Recognition of an electron transfer flavoprotein domain by a nanobody

A tryptophan sits in a loop of the target, with a tyrosine as its next neighbour and a helix close by. Along that helix, greasy side chains alternate with acidic and basic ones, so a binder meets both nonpolar surface and charge within a few turns. The target is an Aerococcus protein containing the C-terminal domain of the electron transfer flavoprotein alpha subunit, and the binder is a nanobody of 119 residues. Every structure and every effect on binding described here is a computed prediction, and none has been measured.

Target sequence: MERIPGEPQTNQITEVDKVVAVGRGMKMQDNLVHTEKVADLLGAKVGATRPLAENGWYTHDEQIGQSGVTIQPQLLLNFGIAGAIQYTVGMNQAKFVFSVNKDPKAAIFKESDVGYVGDAVAFAKALVKQIESK

Starting nanobody: EVQLLESGGGLVQPGGSLRLSCAASGRTFSDLFMAWFRQAPGKERELVSEIIKRGFTNYADSVKGRFTISRDNSKNTLYLQMNSLKPEDTAVYYCNAQALLIPEYAEYWGQGTLVTVSS

Folding the sequences together gives this model.
């Protein structure tokens, strides 16, 4: 199918190669500035767990999991997501999964190719700074 | 290219209020990450507050509860409402805009507006 000149890129997280997903470990709405910047710098779209969608911070089309959408990106970065089954059934087809969670026992690490045990907000801040400095 | 022009600075007593404005021109305002920075004499420029295209906001700890960032996309204008001003808020305040999505990867600064809080 021929692309119409000037038509914008797809906006849905189900249709993109890269997704940044956020959960309760981001703590407050203010901190989501950092993961939005990470997403733009990487050319990714942002998705969220159900609690963040229910808070009105993200839409239903951005909610990943059993009661939301299912994604299969080439790259998924999880920030502050515990990895309950209701979430992981929505992302377990992702090709490469990197996850940041402060709890070394977080279930998300079982669904991840690479894990970092640490504060998700601090990691997002550092990642923005590192990418901007290149 | 984006051009940024700040206004609304001035001299104010401690406990007073000011509202800064930053008029943006040159491209679509709504796609930008917008921020206020400030620089006091002899100090490094520091982030005061930022607002992103989705509408999320962030504040430096020193201004939380006193300052409110907002934007009006129809007027291409960023605002900073500053209440309960303190002498340590004295600084030149700069408007900042970032386009982070490639190929529009760019950063813009205004010329600054002076805020002086003195008894």
């Amino acid at each position: 199918m021929e692309r119409i000149p000037g038509e914008p890129q797809t906006n849905q997280i189900t249709e993109v190669d890269k997704v940044v997903a956020v959960g309760r470990g981001m703590k407050m709405q203010d901190n989501l500035v950092h993961t939005e910047k990470v997403a733009d710098l990487l050319g990714a779209k942002v998705g969220a767990t159900r609690p963040l969608a229910e808070n009105g911070w993200y839409t239903h089309d951005e909610q990943i999991g059993q009661s939301g959408v299912t994604i299969q990106p080439q790259l998924l970065l999880n920030f502050g997501i515990a990895g309950a089954i209701q979430y992981t059934v929505g992302m377990n087809q992702a090709k490469f999964v990197f996850s940041v969670n402060k709890d070394p026992k977080a279930a998300i690490f079982k669904e991840s190719d690479v894990g970092y045990v640490g504060d998700a907000v601090a990691f997002a801040k550092a990642l923005v700074k590192q990418i901007e400095s290149k | 290219e984006v051009q940024l022009l700040e206004s609304g600075g001035g001299l104010v007593q401690p406990g007073g209020s000011l509202r800064l404005s930053c008029a943006a021109s040159g491209r679509t305002f709504s796609d930008l990450f917008m921020a206020w920075f400030r620089q006091a004499p002899g100090k490094e420029r520091e982030l005061v507050s930022e607002i992103i295209k989705r509408g999320f906001t962030n504040y430096a700890d020193s201004v939380k509860g006193r300052f409110t960032i907002s934007r009006d996309n129809s007027k291409n204008t960023l605002y900073l409402q500053m209440n309960s001003l303190k002498p340590e808020d004295t600084a030149v305040y700069y408007c900042n805009a970032q386009a982070l999505l490639i190929p529009e990867y760019a950063e813009y600064w205004g010329q600054g507006t002076l805020v002086t809080v003195s008894s």

Residues are numbered sequentially along each chain, with no antibody scheme. The tryptophan and tyrosine are the target's W57 and Y58, and the helical face runs through its Q29, D30, L32, V33, E36, K37, D40 and L41.

In the starting complex, the binder's F33, in CDR1, lies against target E36, K37 and D40. From CDR2, E50 and I52 both touch target V33, with I52 also reaching E36 and E50 forming a salt bridge to K37. Binder K53 pairs with target D40, while R54 pairs with E36 and E62 and leans on Y58. Binder F56 rests among target Q29, L32, E36, W57 and Y58. From CDR3, L100 covers target K37 and L41, and Y105 also meets L41. Each mutant is built on and compared with the reference, the best design up to that point, which at first is the starting nanobody.

If M34L and I102D are introduced together, the predicted verdict for binding is improvement. Binder position 34, in CDR1, makes no lasting contact with the target as either methionine or leucine. Position 102, in CDR3, has none as isoleucine and only grazes target D40 as aspartate. An acid brushing another acid is no obvious source of gain, so the contacts leave the result unexplained, and neither swap can be credited separately. Both are carried into the new reference.

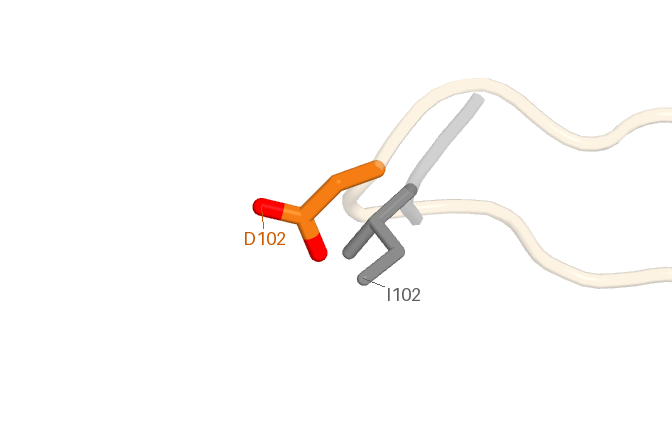
The I102D swap, with the old side chain in gray and the new in orange; target residues, blue in these close-ups, are too distant to be drawn here. Here and below, any dashes link polar atoms that lie close in one sampled model; the text goes by what most predictions agree on, which may be fewer bonds.

Predicted binding after F29I is improved. This CDR1 residue of the binder has no stable contact with the target before or after the swap. The visible change lies elsewhere, as binder Y105 regains its contact with target L41, which had lapsed in the reference. Position 29 commonly faces into the body of a nanobody, so a smaller hydrophobic residue may let the loops settle differently, although that is only an inference. F29I joins the reference.

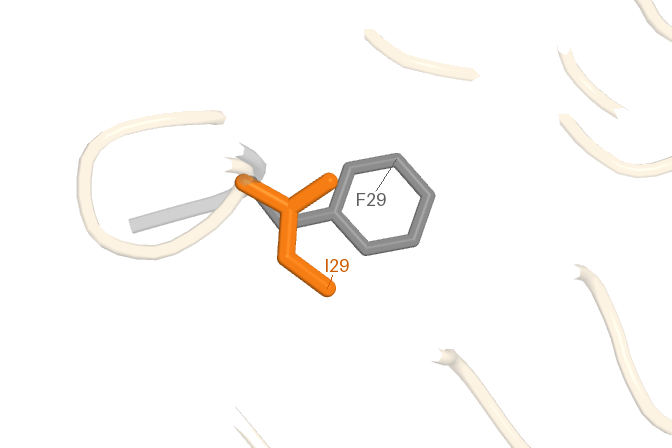
The F29I swap, with no target residue near enough to be drawn.

Adding F56Y and T57D to the binder is expected to make binding much weaker. In the reference, F56 lies between the target's helix and its aromatic loop, and the neighbouring binder T57 just brushes target D30 and V33. The mutant has no reliable docked arrangement, so its contacts cannot be described. One swap adds a hydroxyl to a well-surrounded ring and the other may bring an acid near target D30, but this pair alone cannot divide the blame. Neither is kept.

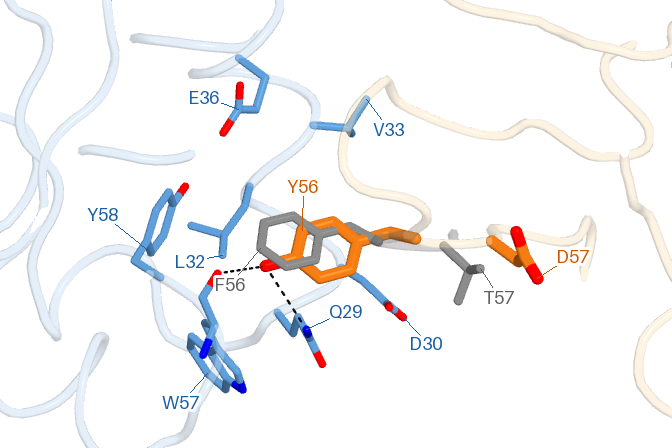
The F56Y and T57D swaps, shown with target Q29, D30, L32, V33, E36, W57 and Y58.

The binder bearing F56Y alone is predicted to underperform the reference by a wide margin. The tyrosine still lies against target Q29, L32 and W57, and it adds a hydrogen bond to the backbone of W57, but the phenylalanine's contacts with E36 and Y58 are gone. It seems that accommodating the hydroxyl shifts the ring off part of its seat. A new hydrogen bond can be a poor trade for packing, since its partners must also give up their bonds to water. This swap is sufficient for a large loss without T57D, and F56 stays.

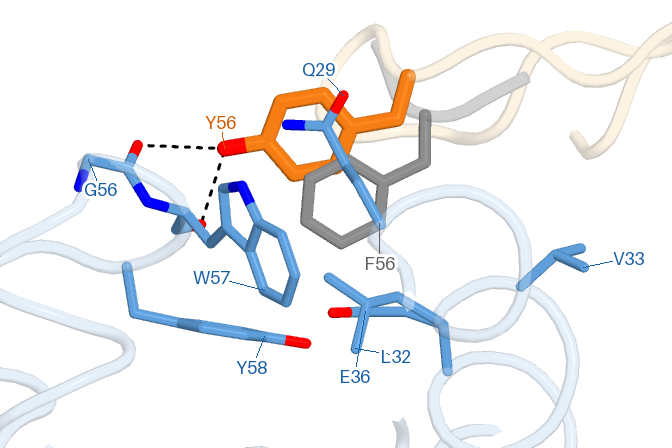
The F56Y swap, shown with target Q29, L32, V33, E36, G56, W57 and Y58.

As a result of F56R and L101N, much of the predicted affinity is lost. Both swaps replace a hydrophobic binder residue with a polar one, F56 at the target's aromatic loop and L101, in CDR3, where it lies against target D40. Arginine can in principle stack on a tryptophan or pair with a glutamate, yet no dependable complex emerges to show either. Loss of nonpolar contact is a plausible cause at one position or both, and the reference is unchanged.

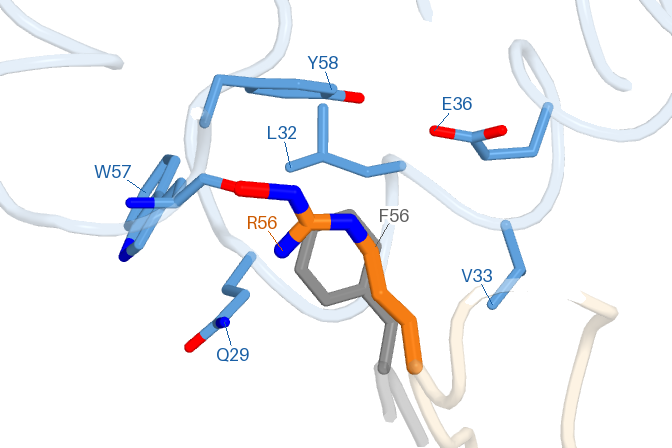
The F56R swap, shown with target Q29, L32, V33, E36, W57 and Y58.

On the computed evidence, F56L with D102Y is a large loss for binding. Leucine keeps binder position 56 hydrophobic but removes the flat ring that meets target W57 and Y58. Tyrosine puts a bulky ring at binder position 102, where the aspartate only skims target D40. The mutant's placement on the target is too uncertain to read, so the contacts cannot say which swap matters more. Both are dropped.

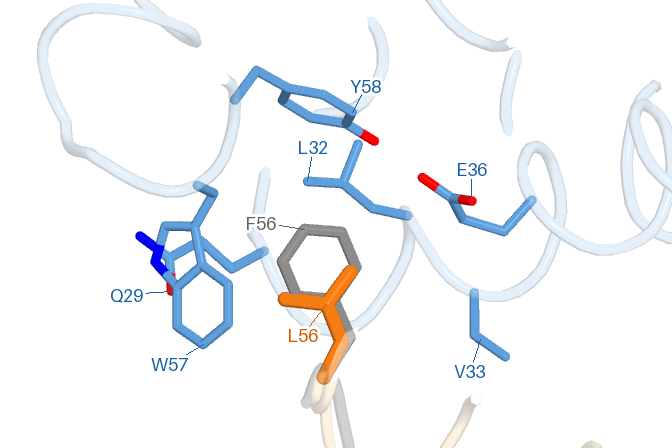
The F56L swap, shown with target Q29, L32, V33, E36, W57 and Y58.

If K53R and F56T are introduced, the predicted verdict is severe impairment. Binder K53, although paired with target D40 in the starting complex, holds no steady contact in the current reference, and arginine preserves its charge. Threonine at position 56 is far smaller and more polar than phenylalanine, and could hardly span the distance from target L32 to Y58. That makes it the likelier culprit, but the mutant has no trustworthy binding position and the swaps are not separated. The reference stands.

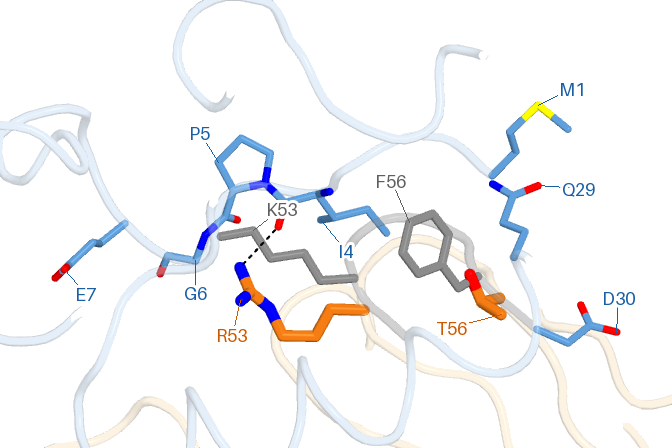
The F56T and K53R swaps, shown with target M1, I4, P5, G6, E7, Q29 and D30.

Predicted binding after F33W is greatly reduced. The tryptophan keeps the contacts that binder F33 makes with target E36, K37 and D40, and it adds both a contact with target V33 and a hydrogen bond to D40. At the same time, binder I52 loses its hold on target V33. The larger ring may crowd its neighbour away from the helix, which would make a locally richer set of contacts a worse fit overall. The phenylalanine is retained.

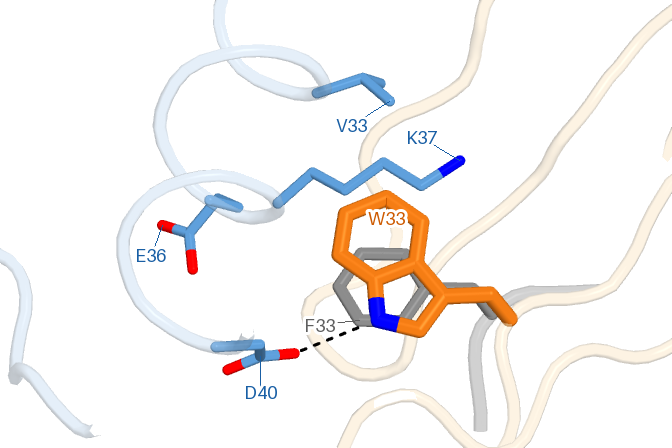
The F33W swap, shown with target V33, E36, K37 and D40.

Adding R54K and L100P should, by prediction, make binding far weaker. Binder R54 forms salt bridges with target E36 and E62 while lying against Y58, and lysine keeps the charge without the broad, flat guanidinium group suited to such sharing. Binder L100 covers target K37 and L41, and proline both shortens that reach and constrains the CDR3 backbone. Either change could be costly, and with no credible complex for the mutant, their effects cannot be told apart. Neither is carried forward.

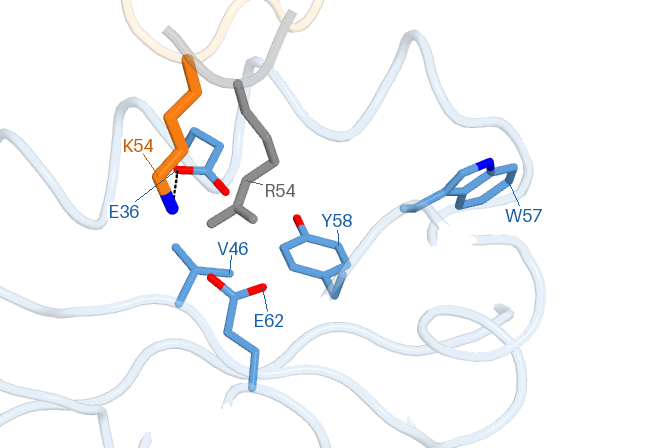
The R54K swap, shown with target E36, V46, W57, Y58 and E62.

The binder bearing F33E is predicted to underperform the reference. The phenylalanine's packing against target E36, K37 and D40 disappears, and the glutamate ends up close to the like charge of D40. Although target K37 might seem to invite an acid, it is flanked by acids of its own chain. The patch appears better served by a neutral ring lying across the carbon portions of these charged side chains, and F33 remains.

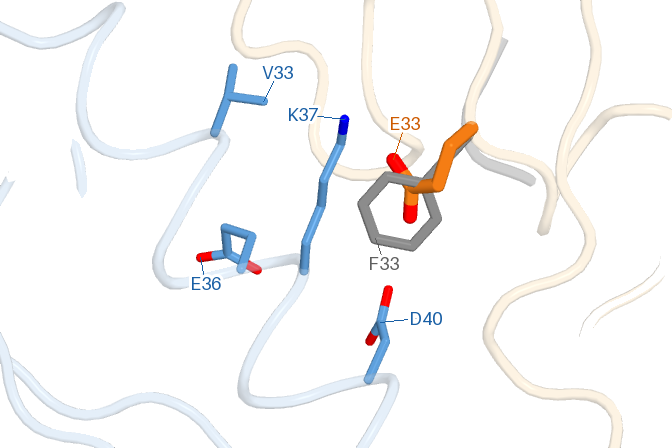
The F33E swap, shown with target V33, E36, K37 and D40.

As a result of F56I, predicted affinity is lost. The isoleucine keeps contact with target Q29 and L32 and picks up D30, but it does not reach E36, W57 or Y58. It thus holds the helix while letting go of the aromatic loop. Hydrophobic character alone is evidently insufficient here, probably because a short, branched side chain cannot bridge the two surfaces. The swap is not adopted.

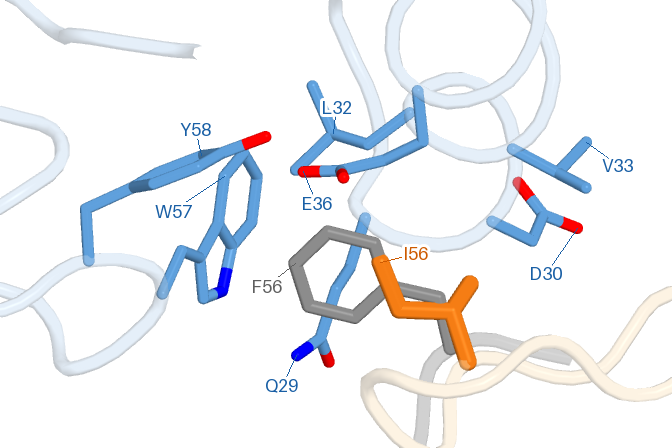
The F56I swap, shown with target Q29, D30, L32, V33, E36, W57 and Y58.

Judged by the prediction, D102Y on its own is a large loss for binding. Where the binder's aspartate only grazes target D40, the tyrosine forms a hydrogen bond with it, backbone to backbone. That bond makes no use of the new ring, and the contacts do not account for the size of the loss. A change in the shape of CDR3 is one possibility. The reference keeps D102.

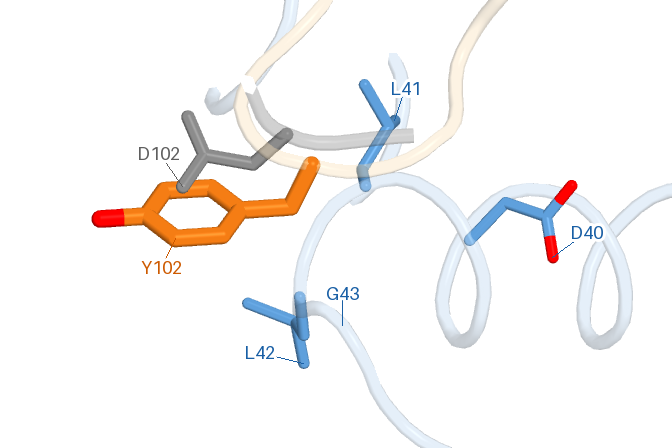
The D102Y swap, shown with target D40, L41, L42 and G43.

If I52R is introduced, the predicted verdict is strong impairment. Binder I52 sits against target V33 and E36, and the arginine mutant finds no convincing way to dock. A salt bridge with E36 might look attainable, but that glutamate already pairs with binder R54, and target K37 is nearby. A long, positively charged side chain probably has too little room against this part of the helix. The swap is discarded.

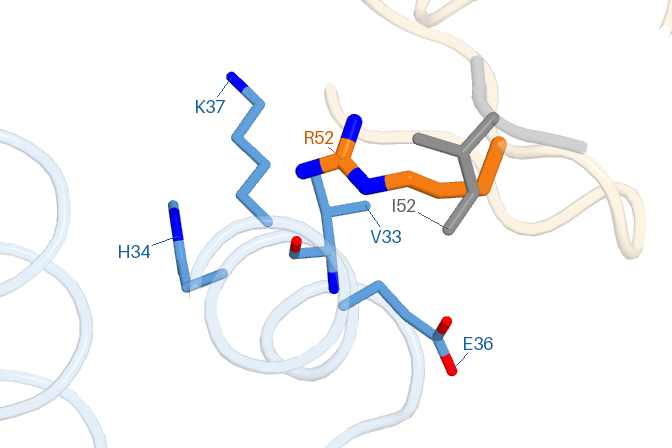
The I52R swap laid onto the reference's pose, shown with target V33, H34, E36 and K37.

Predicted binding after K53G and F56I is sharply reduced. Binder K53 has no steady contact to lose in this reference, but glycine removes a positive charge near an acidic surface and makes the CDR2 backbone more flexible. F56I, as already seen, gives up the target's aromatic loop. The pair yields no reliable complex and fares worse than F56I alone, which suggests that the lysine contributes something its contacts do not show. Both swaps are left behind.

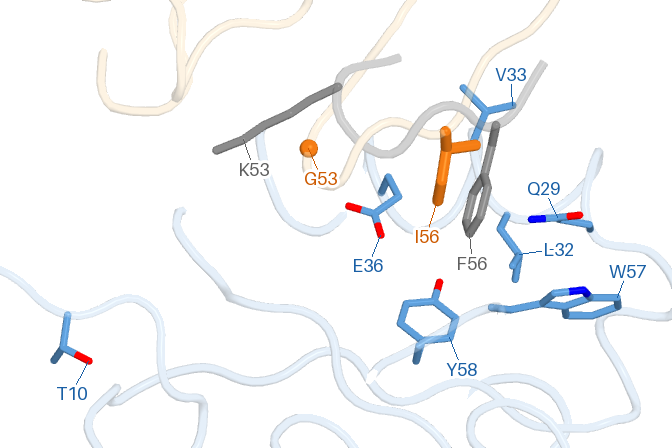
The F56I and K53G swaps, shown with target T10, Q29, L32, V33, E36, W57 and Y58.

Adding F33Q to the binder is expected to make binding much weaker. The glutamine makes only a glancing contact with target K37, where the phenylalanine covers E36, K37 and D40. Because glutamine is neutral, charge repulsion cannot be the whole problem with polar residues at this position, and lost packing is the explanation it shares with glutamate. The contacts do not reveal why glutamine suffers the larger loss. F33 is kept.

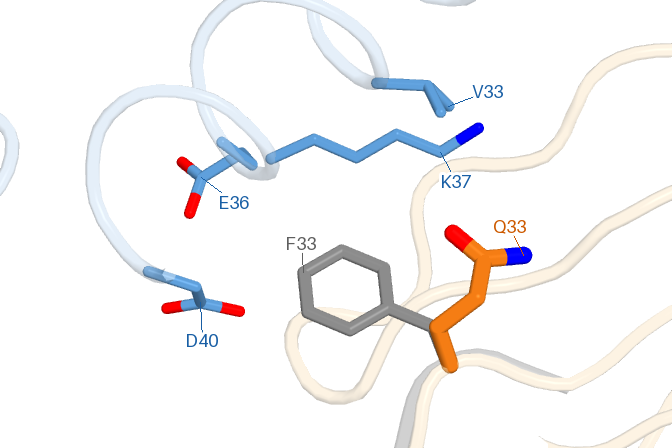
The F33Q swap, shown with target V33, E36, K37 and D40.

The binder bearing F56L alone is predicted to fall far short of the reference. Leucine touches target Q29 and L32 but gives up E36, W57 and Y58, and over in CDR3, binder Y105 comes away from target L41. That distant change hints that position 56 helps set the angle of the whole nanobody. Leucine, isoleucine and tyrosine all lose target E36 and Y58, suggesting that the exact shape of phenylalanine matters. The reference is unchanged.

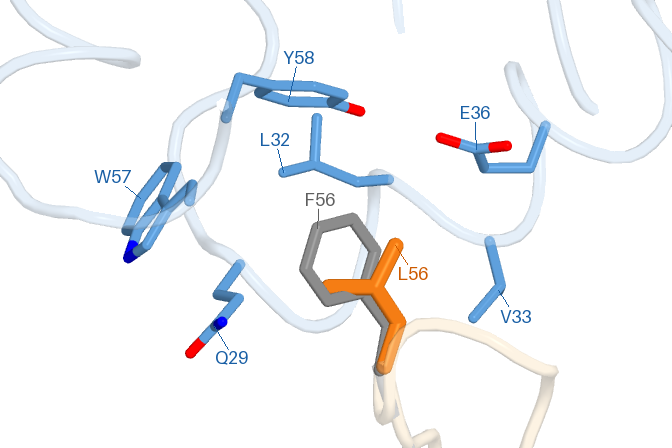
The F56L swap, shown with target Q29, L32, V33, E36, W57 and Y58.

As a result of I52T, predicted affinity is gained. Threonine lies against target V33 and E36 just as the binder's isoleucine does. It keeps the branched shape, with a methyl group suited to valine, but is smaller and carries a hydroxyl that may be more comfortable beside a glutamate. No new hydrogen bond appears, so this reading is an inference, though one consistent with the large predicted loss for arginine. I52T enters the reference.

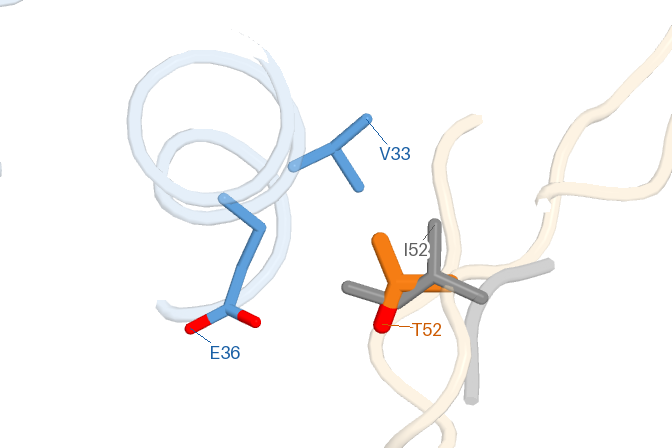
The I52T swap, shown with target V33 and E36.

This mutant is the best design overall. It carries F29I, M34L, I52T and I102D, and is predicted to bind far better than the starting nanobody, with a confidently modelled interface. In that interface, binder K53 again pairs with target D40 and L101 lies against the same residue, while Y105 is no longer among the contacts.

Final nanobody: EVQLLESGGGLVQPGGSLRLSCAASGRTISDLFLAWFRQAPGKERELVSEITKRGFTNYADSVKGRFTISRDNSKNTLYLQMNSLKPEDTAVYYCNAQALLDPEYAEYWGQGTLVTVSS

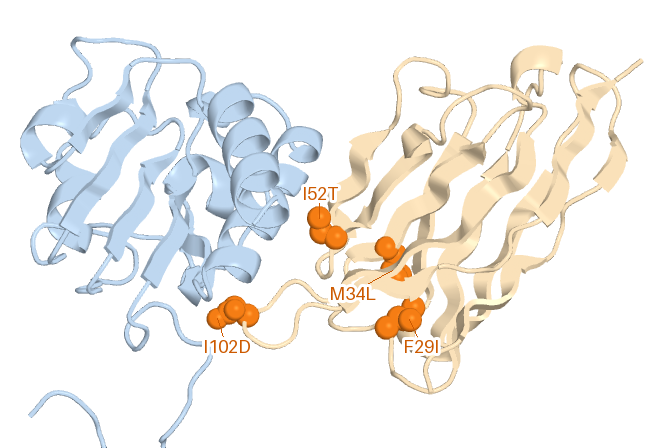
The whole final complex, with the target in pale blue, the binder in pale orange and the side chains that differ from the start as orange spheres.

The predictions favor a binder that presents phenylalanine at two positions. F56 joins the target's helix at Q29, L32 and E36 to its loop at W57 and Y58, and F33 lies across target E36, K37 and D40. Binder position 52 does best with a compact, branched residue against target V33 and E36, threonine being preferred to isoleucine. Around these, the favored design keeps complementary charges, with binder E50 facing target K37, K53 facing D40 and R54 facing E36 and E62, and it keeps L100 and L101 against the stretch from target K37 to L41. Those supporting residues are either untested or changed only in pairs, so their individual worth is less certain. Away from the main contacts, the predictions favor isoleucine at binder position 29, and L34 with D102 as a pair.

The changes to avoid, by the same predictions, are aliphatic or polar replacements for either phenylalanine, enlargement to tryptophan at binder position 33 or tyrosine at 56, arginine at 52 and tyrosine at 102. On this surface, an added hydrogen bond is not expected to make up for a disturbed fit.